Designing a minibinder against crystal protein ET79

The binder covers a patch of crystal protein ET79, from Hyphomicrobiales, where hydrophobic side chains on strands and loops lie beside polar residues on loops and a short helical stretch. The binder itself has 63 residues and meets this surface mainly with two helices. All structures and binding effects described here are computed, not measured.

Target sequence (possibly one domain of the protein): MSDVTETAKGSAAEKRGPIERSARSVVCQLQNQTSVILMLLQDSLQLEHGEWTVYPPQNIYPNQLVQWQSDSNGFMTGTEGRCTYQFIANTGSGPMIGNVKLHWDNPYVGSNSYSIEVTPPPYDGDYDGGGGDNSTVTFHVYRKG

Starting binder: QLFSEEQTKQFKQQLKRTKKLNKEEEKENPDEKKSPEAKKHRKQVKKWFKLAEELIKKNERLQ

Folding the sequences together gives this model.
Amino acid sequence: MSDVTETAKGSAAEKRGPIERSARSVVCQLQNQTSVILMLLQDSLQLEHGEWTVYPPQNIYPNQLVQWQSDSNGFMTGTEGRCTYQFIANTGSGPMIGNVKLHWDNPYVGSNSYSIEVTPPPYDGDYDGGGGDNSTVTFHVYRKG
Amino acid sequence: QLFSEEQTKQFKQQLKRTKKLNKEEEKENPDEKKSPEAKKHRKQVKKWFKLAEELIKKNERLQ
Repeated sequence: MSDVTETAKGSAAEKRGPIERSARSVVCQLQNQTSVILMLLQDSLQLEHGEWTVYPPQNIYPNQLVQWQSDSNGFMTGTEGRCTYQFIANTGSGPMIGNVKLHWDNPYVGSNSYSIEVTPPPYDGDYDGGGGDNSTVTFHVYRKG
Repeated sequence: QLFSEEQTKQFKQQLKRTKKLNKEEEKENPDEKKSPEAKKHRKQVKKWFKLAEELIKKNERLQ
């Protein structure tokens, strides 16, 4: 009699613990803090490890916050991916092609790692967050003043 | 002057693919086509492509 009641409460707790501990995921957020539109180069979209849970959007509009997600898809595996967005940079010398190159890696063994490279100046980027087995990293793209 | 001939070729190929994918995305999300925000975004995308094509033409004239 008491085992049935505790099994119901215990089963809810058990479902979350083991799955969460063994899984690796990255939610990538990107805040476009510029006045330009970012467009995904579909041929740049690459997932070295894991599977897509949410694909990166084709367009990231000015002042928009977007997100995508990849997850590990096997026993003792991580998730790792990369993509590139392009834009038309507004420079003092006229328009130029700009790039936002992104990389995220949440390995099964080892530390999480991330990078963002934005060209040309004065456009730049950074990131924060990204810790843990089920991580969220936030990339920022902006124009330095 | 802005790009090499090889960089220009690669950028033109990417523009054609990106334009096709933007059109396919609009077909997959028809309910979003009607909102004022969606119309604004489509205009921004059109302007972006016009600027990109103009940049390519300017670069080719300088070579």

Each mutant is made from, and compared with, the current lead, which is initially the starting binder. Residues belong to the binder unless identified as the target's.

Mutant 1. Q: What does R17->N, in helix 1, do? A: Computed binding goes down. R17 forms a salt bridge with target D43, but the mutant cannot be placed reliably on the target, so its contacts are unknown. Asparagine is short and a poor helix former, and either trait may matter beyond the lost charge.

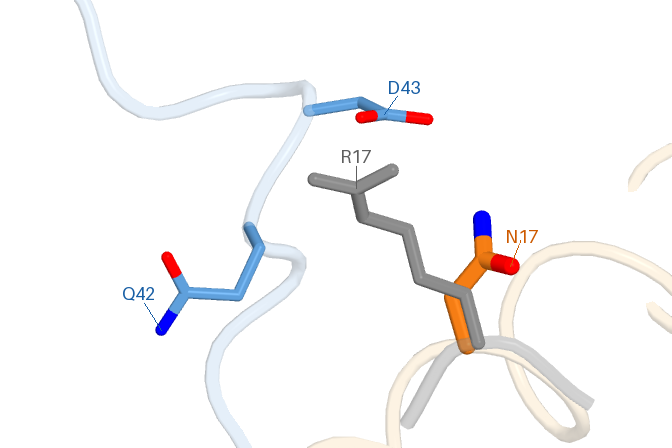
R17->N overlaid on the earlier design's pose near target Q42 and D43, with the old side chain gray, the new one orange and target residues blue. Here and below, any dashes link polar atoms that lie close in one sampled model; the description keeps to bonds found in a majority of the models.

Mutant 2. Q: How does F11->Y + Q44->H, one substitution in each helix, fare? A: It ranks worse. In the lead, F11 rests against target Q86 and I97, while Q44 only grazes target Y61 and P62. The mutant has no dependable modelled arrangement. An added hydroxyl might sit poorly beside isoleucine, but the two substitutions cannot be judged separately.

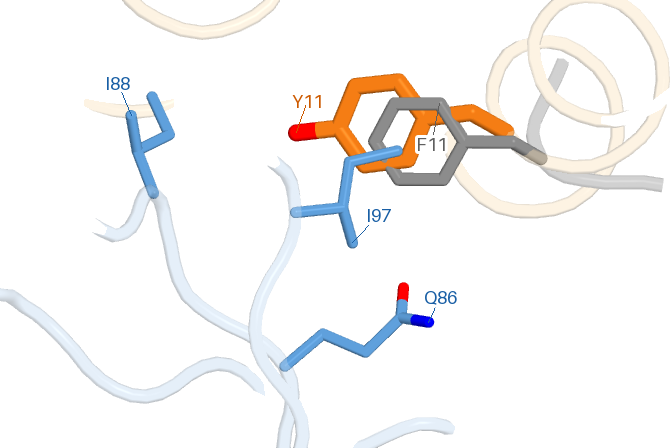
F11->Y with target Q86, I88 and I97.

Mutant 3. Q: What follows from L21->Y in helix 1? A: Computed binding goes up sharply. Leucine touches target Q42, whereas tyrosine reaches both target Q42 and Q58, and its broad ring with a polar tip plausibly suits these glutamines. Elsewhere, Q1 gains a hydrogen bond to the backbone of target I97 and Q14 gains one to target Q86, although W48 and L55 each give up a contact. This mutant becomes the current lead.

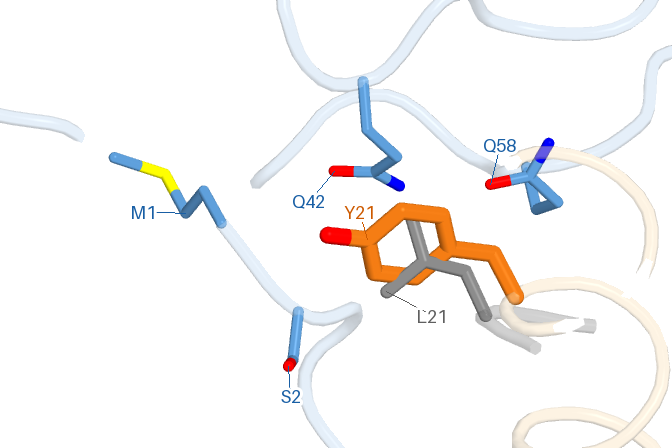
L21->Y with target M1, S2, Q42 and Q58.

Mutant 4. Q: What happens with T18->N in helix 1 + K50->R in helix 2? A: The calculation strongly disfavors the pair. T18 lies against target M39, while asparagine instead hydrogen-bonds to target Q58, and Q1 lets go of target I97. Position 50 makes no lasting contact in either form. The exchange of hydrophobic contact for a polar bond at position 18 is thus the likelier cause, though it is not tested alone.

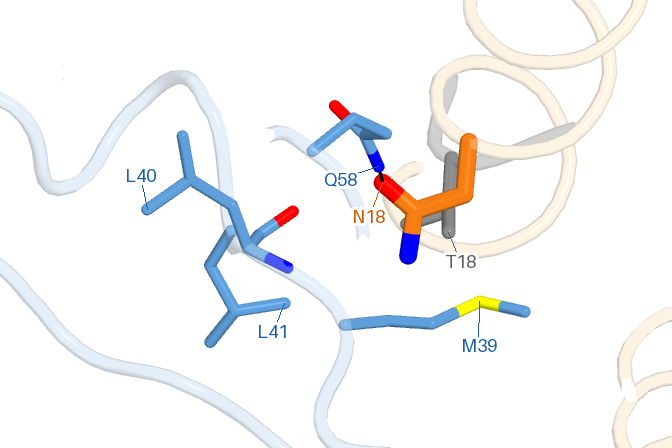
T18->N with target M39, L40, L41 and Q58.

Mutant 5. Q: How does R17->L in helix 1 compare? A: Computed binding is essentially unchanged, and the lead stays. Leucine still leans on target D43 but cannot form arginine's salt bridge. L55 regains target M96, while Q1 and L51 lose contacts. The charge pair therefore looks dispensable, at least when a helix-friendly side chain keeps touching the aspartate.

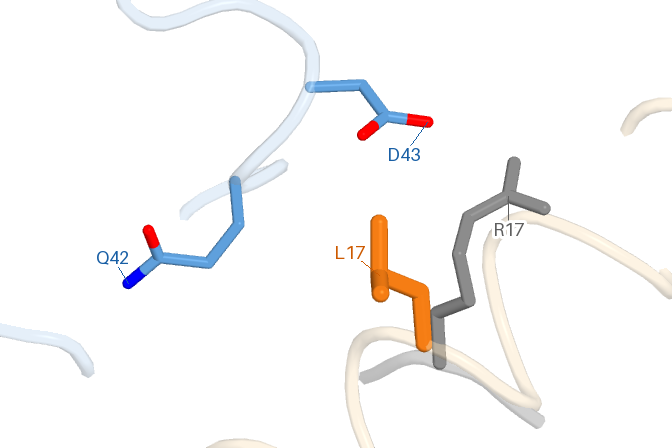
R17->L with target Q42 and D43.

Mutant 6. Q: What is the effect of E25->S in helix 1 + Q44->H in helix 2? A: The mutant ranks better. E25 only brushes target Q58 and N59, whereas the smaller serine settles against target Q58. Histidine keeps the contact that Q44 has with target I37 in the current lead and adds target P62, as a flat ring well might. W48 also recovers target I37. Either substitution could be responsible, and both are carried into the new lead.

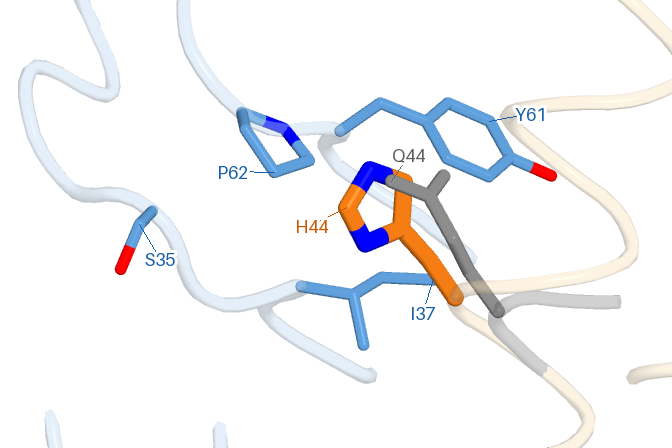
Q44->H with target S35, I37, Y61 and P62.

Mutant 7. Q: What comes of A52->L in helix 2? A: Computed binding goes down steeply. Alanine sits just within reach of target I88, and with leucine the calculation finds no trustworthy placement for the binder. What looks like spare room may be too tight for a branched side chain.

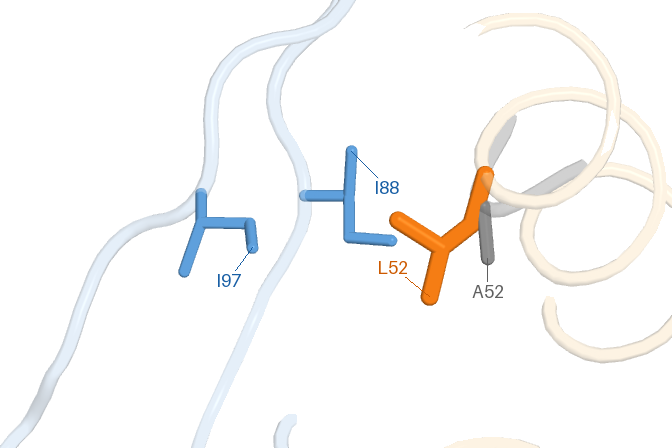
A52->L overlaid on the earlier design's pose near target I88 and I97.

Mutant 8. Q: How does F49->L + K58->M, both in helix 2, turn out? A: It ranks far worse. F49 presses against target M39 and K58 hydrogen-bonds to the backbone of target S93, but neither replacement holds a contact. Q14 moves from target L41 toward target M39 and L40, and Q1 leaves target I97. With two interactions removed together, this mutant cannot show which matters more.

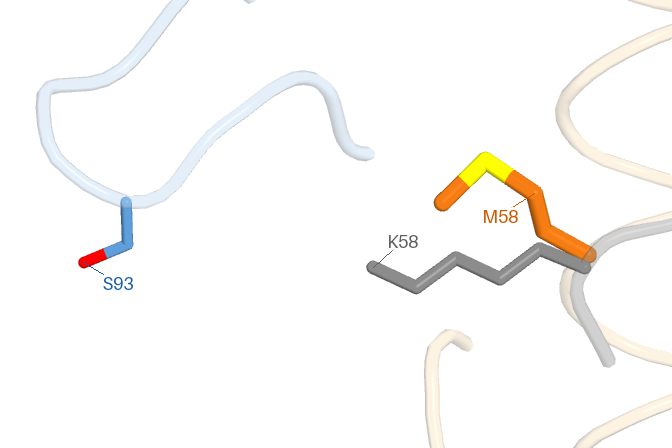
K58->M with target S93.

Mutant 9. Q: What does N22->Q + S25->Q, both in helix 1, do? A: The calculation disfavors it. Q22 retains asparagine's contact with target M39 and its hydrogen bond to target N59. Q25 stays against target Q58 and adds its own bond to target N59. However, T18 loses target M39. The longer side chains may nudge the helix away from the methionine, and the extra hydrogen bond brings no net predicted gain.

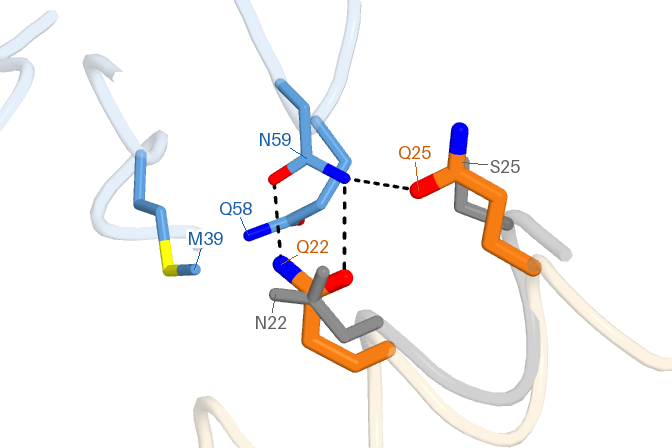
N22->Q + S25->Q with target M39, Q58 and N59.

Mutant 10. Q: What is the result of F49->M in helix 2? A: Computed binding goes down by a wide margin. Methionine fails to keep phenylalanine's contact with target M39, and the binder repositions, with Y21 leaving target Q42 and Q1 leaving target I97. Because this substitution comes alone, it suggests that hydrophobicity is not enough here. A large, rigid ring against the target's methionine may hold the whole arrangement in place.

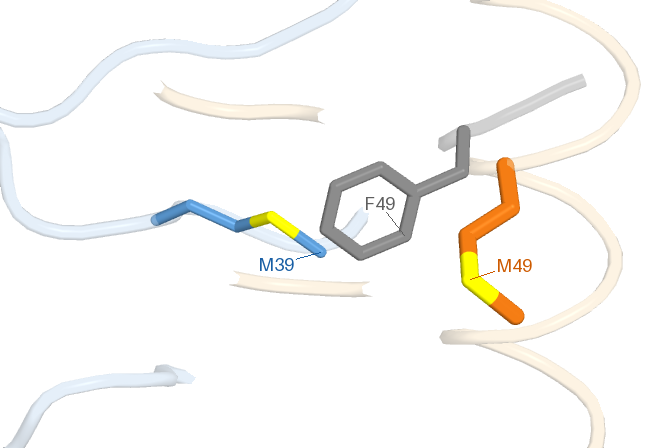
F49->M with target M39.

Mutant 11. Q: How does F3->M in the N-terminal loop + A52->P in helix 2 fare? A: This pair ranks much worse. F3 touches target I97, and methionine extends that to target I88 and M96. Proline, like alanine, only skims target I88. The binder sits differently, and Y21 loses target Q42. Proline tends to disrupt helices, which makes it the natural suspect, but its effect is not isolated.

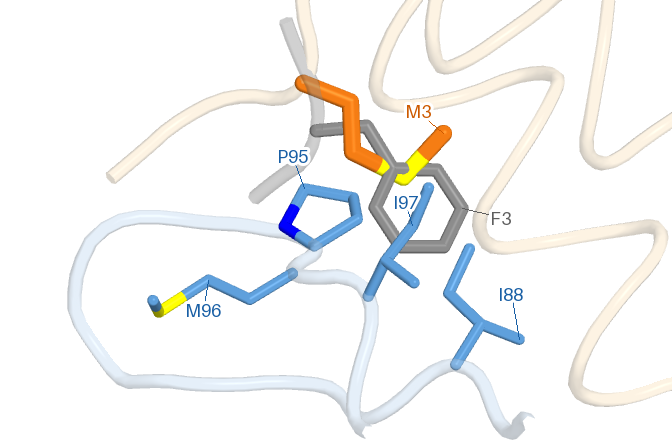
F3->M with target I88, P95, M96 and I97, the old binder overlaid on the new pose.

Mutant 12. Q: What happens with N22->Q in helix 1 + E54->L in helix 2? A: The mutant is heavily disfavored by the calculation. Q22 keeps the hydrogen bond to target N59, but target M39 loses its contacts with positions 18, 22 and 49. Position 54 remains at the fringe of target P95. Both mutants containing Q22 separate T18 from target M39, hinting that asparagine's shorter length fits better.

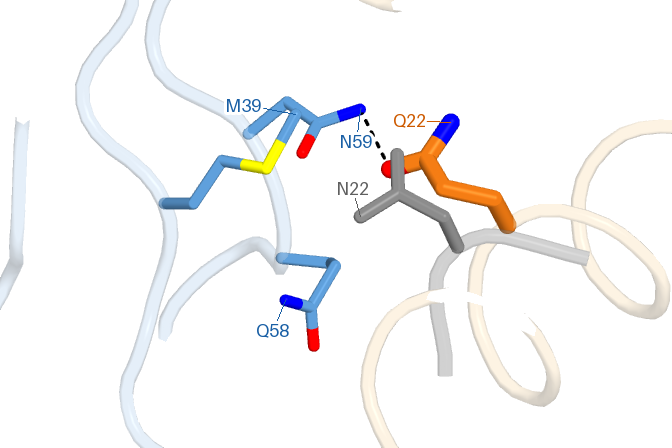
N22->Q with target M39, Q58 and N59.

Mutant 13. Q: What does K58->F in helix 2 do? A: It ranks about level with the current lead, which is retained. Lysine's hydrogen bond to the backbone of target S93 disappears, and phenylalanine finds no lasting partner. That bond apparently contributes little, which points to F49->L as the more probable source of the loss in mutant 8.

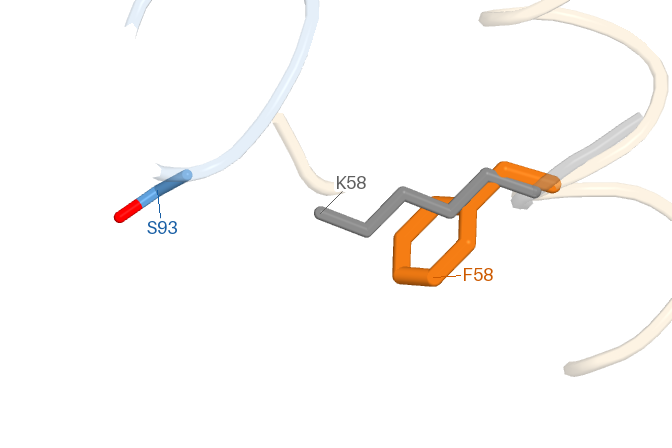
K58->F with target S93.

Mutant 14. Q: How does N22->L in helix 1 + F49->V in helix 2 compare? A: Computed binding goes down a long way. Both original residues touch target M39, and N22 also bonds to target N59, whereas neither replacement stays in contact. The binder moves and Y21 parts from target Q42. This resembles F49->M alone, so the cost of leucine at position 22 remains uncertain.

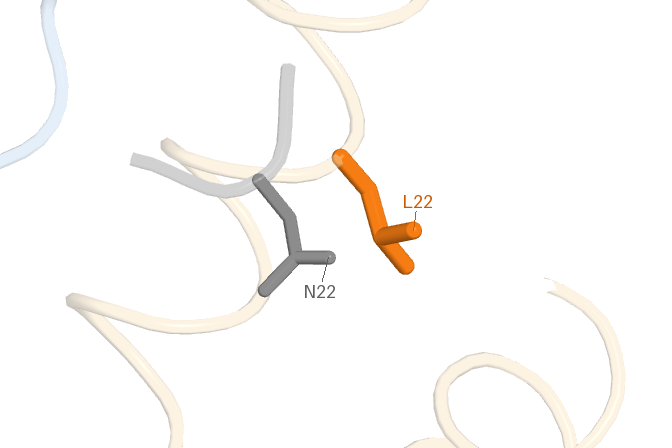
N22->L, with the old binder overlaid on the new pose and no target residue near enough to draw.

Mutant 15. Q: What follows from F49->H in helix 2? A: The calculation strongly disfavors it. Histidine does not maintain the contact with target M39, and Y21 and Q1 again come away from target Q42 and I97, respectively. Histidine is aromatic but smaller and more polar than phenylalanine, so this site seems to need size and hydrophobicity as well as a ring.

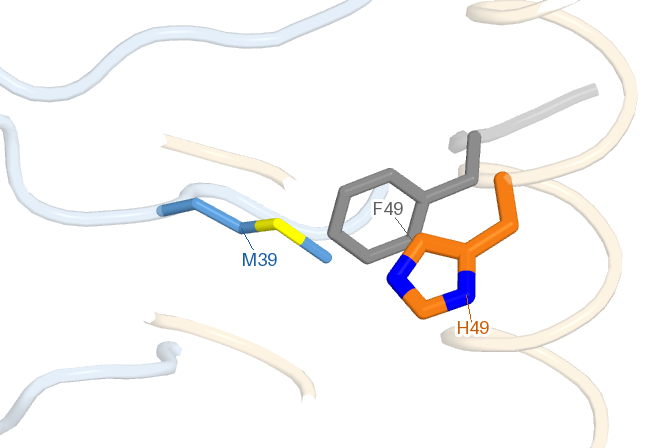
F49->H with target M39.

Mutant 16. Q: What is the effect of R17->M in helix 1 + K58->R in helix 2? A: It ranks far worse. M17 loses the salt bridge to target D43 and, unlike leucine in mutant 5, keeps no stable contact. R58 gives up the backbone bond to target S93 and merely grazes target S93, G94 and P95. Losing either bond alone is tolerated in mutants 5 and 13, so the contacts do not readily explain a drop this large.

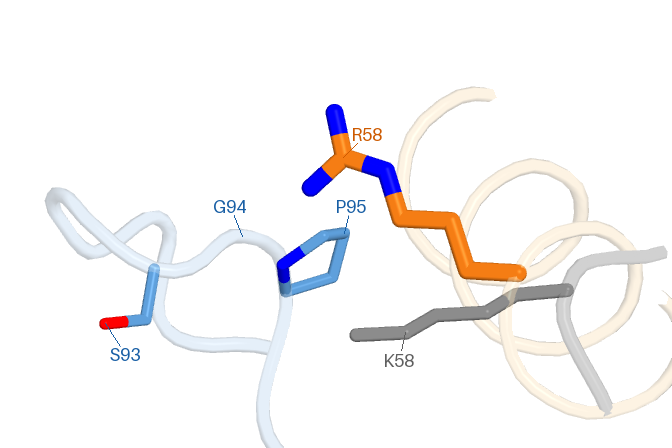
K58->R with target S93, G94 and P95.

Mutant 17. Q: How does R17->N + Y21->L, both in helix 1, turn out? A: Computed binding goes down markedly. In the lead, R17 pairs with target D43 and Y21 spans target Q42 and Q58. The mutant's position on the target is too uncertain to describe. The result agrees with earlier ones, since it repeats the substitution of mutant 1 and reverses that of mutant 3.

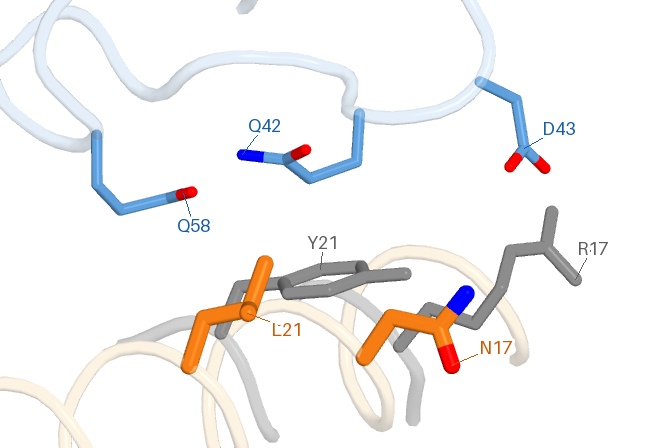
Y21->L + R17->N with target Q42, D43 and Q58.

The best design overall is mutant 6, which carries L21->Y + E25->S + Q44->H. It ranks far better than the starting binder, and its interface is predicted with confidence.

Final binder: QLFSEEQTKQFKQQLKRTKKYNKESEKENPDEKKSPEAKKHRKHVKKWFKLAEELIKKNERLQ

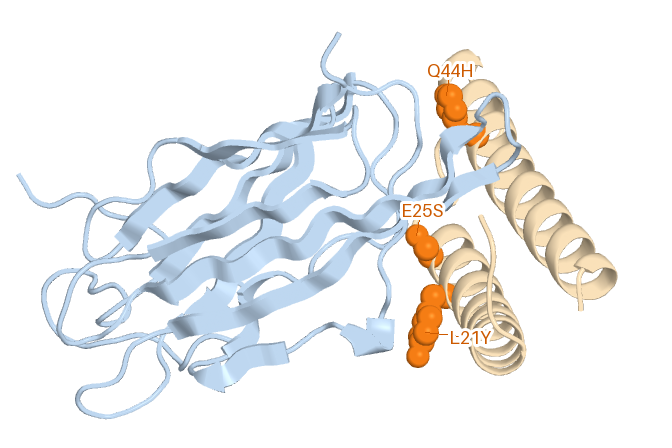
The whole final complex, with the target pale blue, the binder pale orange and the side chains that differ from the start as orange spheres.

What does this target want from a binder? The predictions favor a close hydrophobic fit around target M39, supplied by T18, N22, V45, W48 and F49. Phenylalanine at position 49 is the clearest requirement, as every mutant replacing it ranks far worse. At the polar edge, they favor tyrosine at 21 across target Q42 and Q58, and appear to prefer a short amide at 22 bonded to target N59. Serine at 25 and histidine at 44 are favored as a pair. F3, F11, W48, L51 and L55 cover the hydrophobic stretch formed by target I88, P95 and I97, though none is varied alone.

The predictions argue against bulk at position 52, asparagine at 17 and, less certainly, proline within helix 2. The salt bridge from R17 and the backbone bond from K58 each seem individually expendable, and new hydrogen bonds are not favored where they come with a loss of contact with target M39.